# Side-chain preferences of a minibinder against a Capnocytophaga TonB-dependent receptor

A phenylalanine, displayed on a strand among arginines and lysines, marked the site on the target, a TonB-dependent receptor from Capnocytophaga (possibly a single domain). A 94-residue minibinder faced it with helices 4 and 5. All structures and binding effects described here were computed, and none was measured.

Target sequence: MFVQCKDVNARERDACFYDFFSQYIKQSILKSPYKELEGEATLLFSVEKDGSVALVRCVASSLYIRKEVQRTMDQFPKLIPAQQWGKPVRYFYRCRIRLN

Starting binder: RKIAELLLKAVKKVAKENPKLSSKFIDFVDRLKKALIKAIESDDDDEDDEDAIYDIFIKVLEDYLAENDDDDDELVFLFNFINIAFEAEIDDAS

Co-folded model of the target and the binder:
Amino acid sequence: MFVQCKDVNARERDACFYDFFSQYIKQSILKSPYKELEGEATLLFSVEKDGSVALVRCVASSLYIRKEVQRTMDQFPKLIPAQQWGKPVRYFYRCRIRLN
Amino acid sequence: RKIAELLLKAVKKVAKENPKLSSKFIDFVDRLKKALIKAIESDDDDEDDEDAIYDIFIKVLEDYLAENDDDDDELVFLFNFINIAFEAEIDDAS
């Protein structure tokens, strides 16, 4: 969970997370040396118990998008891990991102 | 007790408690059960730790996704349910 989403009510936290995640990926890719990265990607990833982010799968419309997603995920800052009964747990997310 | 047995127990519990969801993803659940049974029957005890068993889960998941063009959010729900049940089994065994 992003720090910016911790104070949002429970029903809106997922939407808040996906909005911040999508924006983070898009901003990171826009800094890429590869111009005109247009297309889409679907990411399956986990947030680990320690808050680290692990990319499980990326299906992208081009190899360049896939490489930039991998680079971004490798550098991804730690997040607040999901909690179950006060205990951190691994949690899986699926996010579809469109790049114009 | 092997970590693989704990995950297998969690998979069986989630499938039993969610017959509508598990029937949609029955192939994934069956593949995961088979892979875990194979790991349980292995003589290689050095590969029975939480990270090794998680890698089995991820490998089965990746193979399933390669064969199924599935963008259903119910798949993510199934994965999270299994993981939460697995963590509960690990906690109970400690």
């Amino acid at each position: 969970m992003f720090v910016q989403c911790k104070d949002v009510n429970a029903r809106e936290r997922d939407a808040c997370f996906y909005d911040f995640f999508s924006q983070y990926i898009k901003q990171s890719i826009l800094k890429s040396p590869y111009k005109e990265l247009e297309g889409e990607a679907t990411l399956l990833f986990s947030v680990e118990k320690d808050g680290s982010v692990a990319l499980v799968r990326c299906v992208a419309s081009s190899l360049y998008i896939r490489k930039e997603v991998q680079r971004t995920m490798d550098q991804f800052p730690k997040l607040i891990p999901a909690q179950q009964w006060g205990k951190p747990v691994r949690y899986f997310y699926r996010c579809r991102i469109r790049l114009n | 007790r092997k970590i693989a047995e704990l995950l297998l127990k969690a998979v069986k519990k989630v499938a039993k408690e969610n017959p509508k969801l598990s029937s949609k993803f029955i192939d994934f659940v069956d593949r995961l059960k088979k892979a875990l049974i194979k790991a349980i029957e292995s003589d290689d005890d050095d590969e029975d730790d939480e990270d090794a068993i998680y890698d089995i889960f991820i490998k089965v998941l990746e193979d399933y996704l390669a064969e199924n063009d599935d963008d259903d959010d119910e798949l993510v729900f199934l994965f999270n349910f299994i993981n939460i049940a697995f963590e509960a089994e690990i906690d109970d065994a400690s």

Initially, binder residues Tyr54, Phe57, Ile58, Val76, Phe79 and Asn80 surrounded that phenylalanine, Phe92, while acidic side chains paired with the target's Lys49, Lys87, Arg94 and Arg96. Each binder mutant was made from, and compared with, the best design so far, termed the reference.

## The face of helix 4

Relative to the starting design, the mutant with glutamine in place of Glu62 and methionine in place of Leu65 was predicted to bind far worse. Glu62 had grazed target Val56, while Leu65 had rested against target Arg57 and made a backbone hydrogen bond to it. No reliable pose emerged to explain the loss.

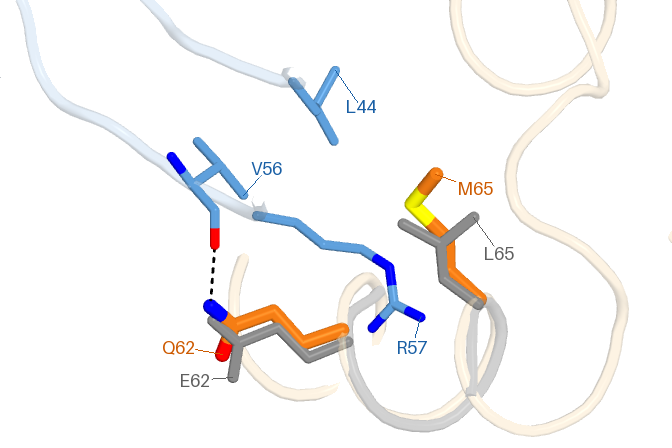
Glutamine in place of Glu62 and methionine in place of Leu65 (old side chains gray, new orange), with target Leu44, Val56 and Arg57 (blue). The close-ups each come from a single predicted structure, whose polar contacts are dashed; only those that persist from model to model count as bonds in the text.

With aspartate in place of Glu50 and phenylalanine in place of Tyr54, the binder was expected to grip far more loosely. Glu50 had formed a salt bridge with target Lys49, and Tyr54 had lain against target Arg90 and Phe92. The shorter acid or the missing hydroxyl may have mattered, but the mutant could not be placed confidently.

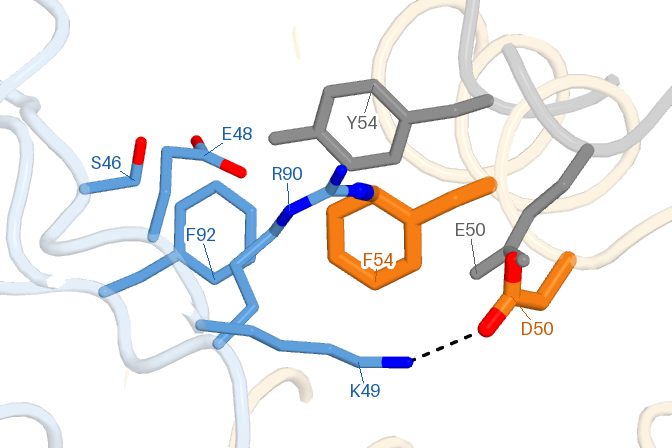
Aspartate in place of Glu50 and phenylalanine in place of Tyr54, near target Lys49, Arg90 and Phe92.

## Helix 5 along the target strand

Introducing arginine in place of Asn83 and valine in place of Ile84 greatly decreased predicted affinity. Asn83 had hydrogen-bonded to the backbone of target Arg90, and Ile84 had touched target Gln84. A long, positive side chain plausibly suited this basic surface poorly, although the new pose was uncertain.

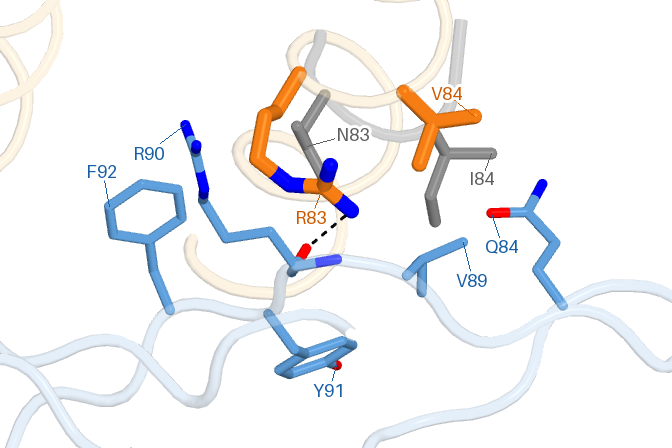
Arginine in place of Asn83 and valine in place of Ile84, near target Gln84, Arg90 and Tyr91.

Compared with the reference, a mutant with glutamate in place of Lys59 and leucine in place of Asn83 was modelled to bind far worse. Lys59, on helix 4, had made no lasting target contact, and leucine could not supply the side-chain hydrogen bond of Asn83. Without a dependable pose, the cause remained open.

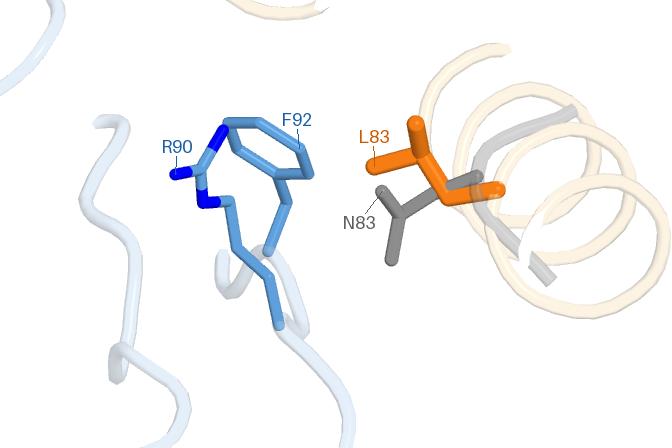
Leucine in place of Asn83, near target Arg90 and Phe92.

With leucine in place of Val76, the binder was predicted to grip more tightly, and this mutant became the reference. Leucine kept valine's contacts with target Phe92 and Arg94 and also reached Tyr93. The extra nonpolar reach apparently outweighed losses elsewhere: binder Phe57 and Leu65 stopped packing against target Phe92 and Arg57, respectively, and binder Asp73 lost its salt bridge to Arg94.

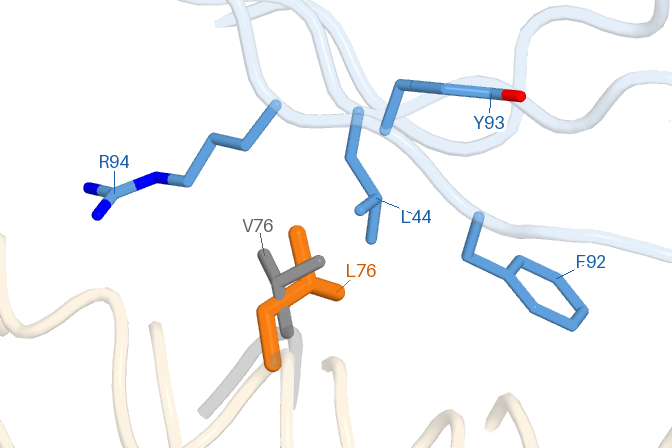
Leucine in place of Val76, near target Phe92, Tyr93 and Arg94.

Introducing serine in place of Asn83 and glutamine in place of Glu87 increased computed affinity, and both were carried forward. Serine gave up the hydrogen bond to the backbone of target Arg90. Gln87 took it over, losing glutamate's salt bridge to target Lys49 but lying against Lys49, Val89 and Arg90. Binder Asp51 also paired with Arg90, and Ile84 reached target Tyr91. The handover suggested that the two mutations cooperated.

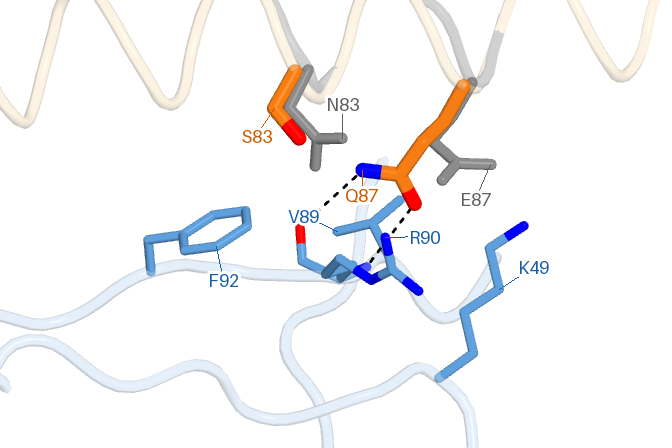
Serine in place of Asn83 and glutamine in place of Glu87, near target Lys49, Val89 and Arg90.

## The charged margins

Relative to this reference, the mutant with glutamate in place of Asp72 and arginine in place of Gln87 was predicted to bind far worse. Loop residue 72, formerly just brushing target Arg94, now bridged to Arg94 and Arg96, but its neighbours Asp70 and Asp71 lost bonds to those arginines. Arg87 forfeited glutamine's hydrogen bond and brought positive charge near target Lys49, a likely source of repulsion.

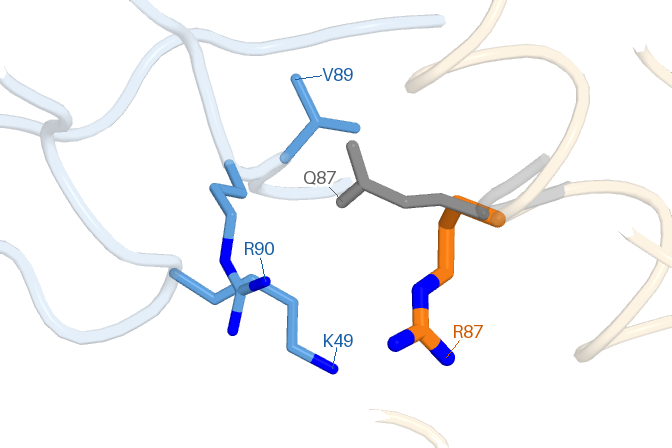
Arginine in place of Gln87, near target Lys49, Val89 and Arg90.

With leucine in place of Glu62 and alanine in place of Asp91, the expected grip was about as tight as before, and the reference stood. Leu62 exchanged a backbone hydrogen bond to target Arg57 for packing against Val56 and Arg57. Binder position 91, on helix 5, only skimmed target Lys87 with either side chain.

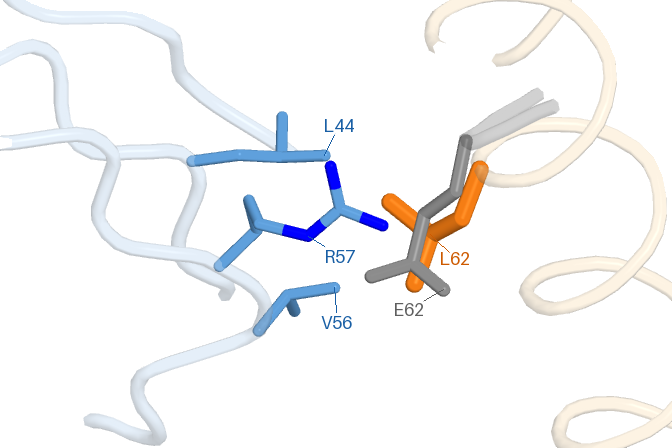
Leucine in place of Glu62, near target Leu44, Val56 and Arg57.

## Around target Phe92

Introducing serine in place of Glu62 and glutamate in place of Phe79 sharply decreased predicted affinity. Glu62 had bonded to target Arg57, and Phe79 had met target Phe92 from helix 5. No trustworthy pose resulted, though replacing an aromatic contact with a charge was plausibly costly.

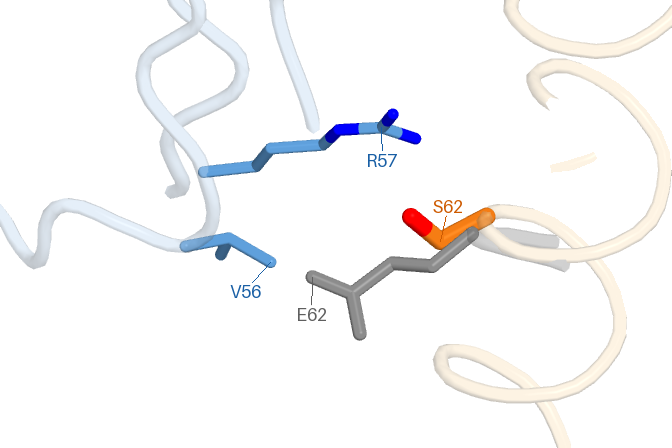
Serine in place of Glu62, overlaid on the reference's pose beside target Val56 and Arg57.

Against the reference, the mutant with glutamate in place of Tyr54 and proline in place of Leu61 was computed to bind far worse. It lacked the ring that had covered target Arg90 and Phe92. Leu61 had scarcely reached target Leu44, but proline there may have disrupted helix 4. The bound arrangement was too uncertain to confirm either explanation.

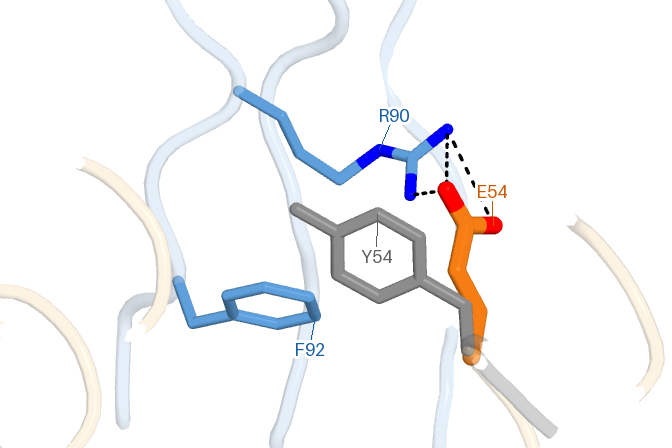
Glutamate in place of Tyr54, near target Arg90 and Phe92.

## The flanks and outlying positions

With histidine in place of Ala88, the binder was predicted to grip about as tightly as the reference, which was retained. Neither side chain at this helix 5 position engaged the target consistently.

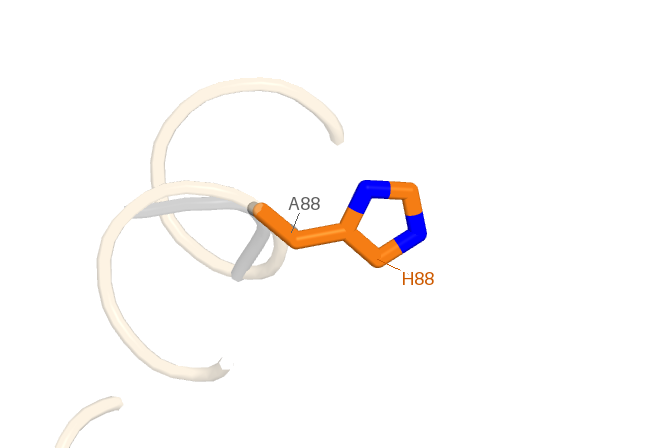
Histidine in place of Ala88, with no target residue near enough to draw.

Introducing leucine in place of Glu62 and valine in place of Ile84 increased modelled affinity, giving a new reference. Leu62 again traded its backbone hydrogen bond for packing against target Val56 and Arg57, while Val84 kept isoleucine's contacts with target Gln84 and Tyr91. Each mutation had appeared earlier in a pair that brought no gain, so neither could be credited alone.

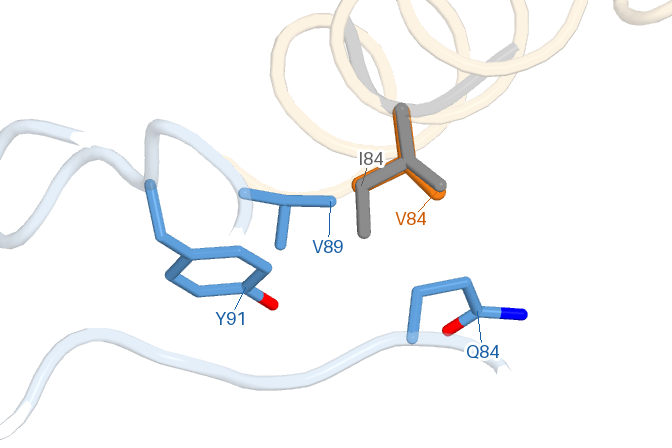
Valine in place of Ile84, near target Gln84, Val89 and Tyr91.

Relative to that reference, the mutant with glycine in place of Asp43 was expected to bind about the same and was not kept. This loop position had no stable target contact before or after.

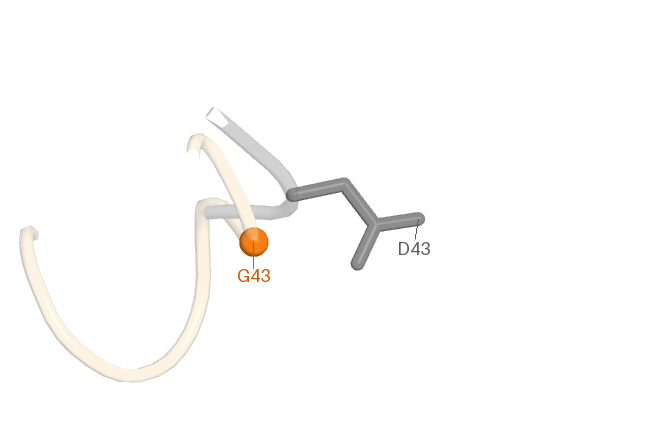
Glycine in place of Asp43, with no target residue within drawing range.

## Across both helices

With arginine in place of Tyr54 and isoleucine in place of Leu62, the predicted grip was far looser. Arg54 sat near target Lys49 and Arg90, probably repelling them, and their salt bridges to binder Glu50 and Asp51 disappeared. Ile62 still touched target Val56, but neither it nor binder Leu65 packed against Arg57.

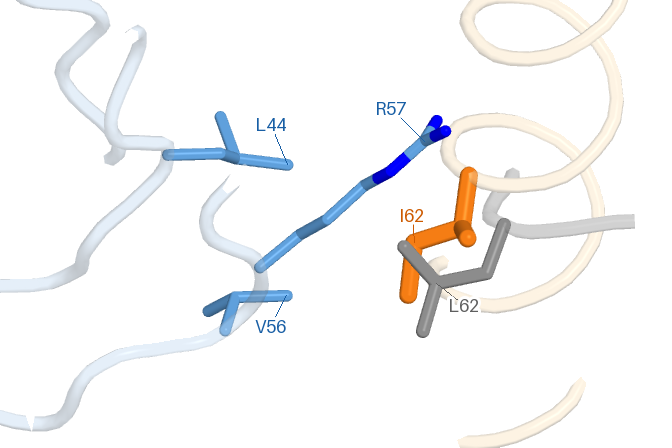
Isoleucine in place of Leu62, near target Leu44, Val56 and Arg57.

Introducing aspartate in place of both Ala66 and Glu74 left computed affinity essentially unchanged, and neither was adopted. Neither original residue had held the target. Asp74, on helix 5, still did not, whereas Asp66, on helix 4, gained a salt bridge to target Arg57. The cost of shedding water may have offset that attraction.

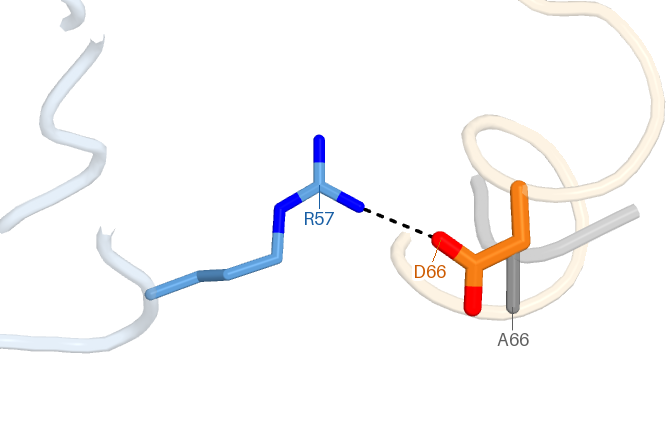
Aspartate in place of Ala66, beside target Arg57.

Compared with the reference, the mutant with isoleucine in place of Tyr54 and aspartate in place of Leu76 was predicted to bind worse. Both positions lost target Phe92: Ile54 merely brushed Arg90, and Asp76 bridged to Arg94 but left Tyr93. Binder Ser83 gained contact with Phe92, while Glu50, Leu62 and Leu65 each lost an interaction. The new contacts seemingly could not repay those losses.

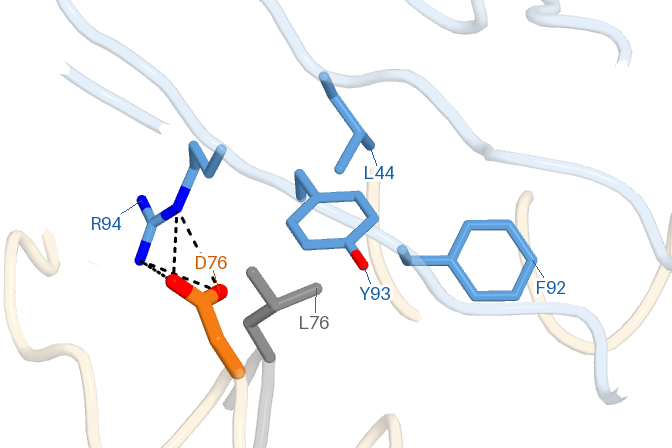
Aspartate in place of Leu76, near target Phe92, Tyr93 and Arg94.

With methionine in place of Leu65 and arginine in place of Asn80, the binder was expected to grip far more loosely. Met65 preserved the contact with target Arg57. Arg80 kept the hydrogen bond to the backbone of target Phe92 and added one to target Tyr18, but no longer packed against Phe92. Binder Leu76 lost target Phe92 and Tyr93, and Val84 lost target Tyr91, suggesting that the bulky arginine unsettled helix 5.

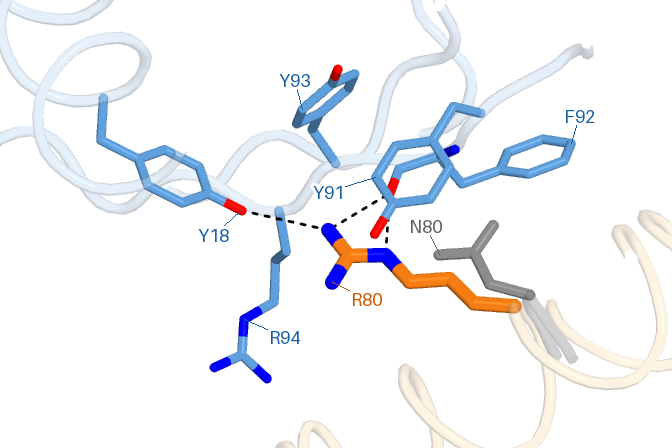
Arginine in place of Asn80, near target Tyr18, Tyr91 and Phe92.

## The whole interface

The best design carried leucine in place of both Glu62 and Val76, serine in place of Asn83, valine in place of Ile84 and glutamine in place of Glu87. It was predicted to bind far better than the start, with a confidently modelled interface.

Final binder: RKIAELLLKAVKKVAKENPKLSSKFIDFVDRLKKALIKAIESDDDDEDDEDAIYDIFIKVLLDYLAENDDDDDELLFLFNFISVAFQAEIDDAS

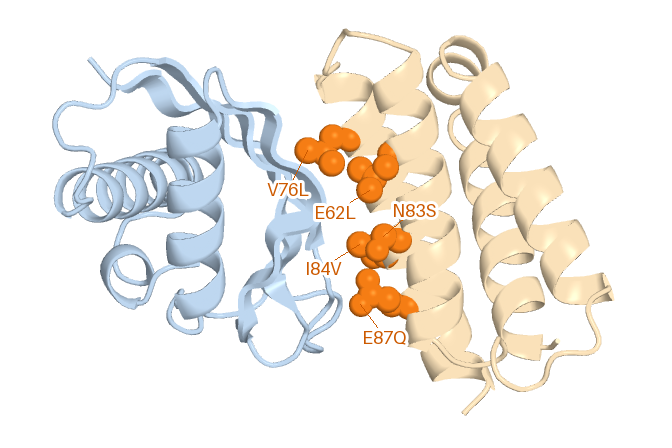
The final complex, with the target pale blue, the binder pale orange and the mutated side chains as orange spheres.

The predictions favored a largely nonpolar enclosure for target Phe92, built from binder Tyr54, Ile58, Leu76 and Phe79, with Leu62 and Leu65 against target Arg57 and Val84 against target Tyr91. They also favored neutral amides at binder positions 80 and 87, bonding to the target backbone, with a small serine at 83. Acids at binder positions 50, 51, 73 and 91 complemented the basic rim, although added salt bridges did not guarantee a gain.

The predictions disfavored mutants that replaced Tyr54, put acids at 76 or 79, placed proline within helix 4, or brought arginine to 54, 80, 83 or 87. Each of these changes came with a second mutation, so the cautions remained inferences; only the preference for leucine over valine at 76 was isolated.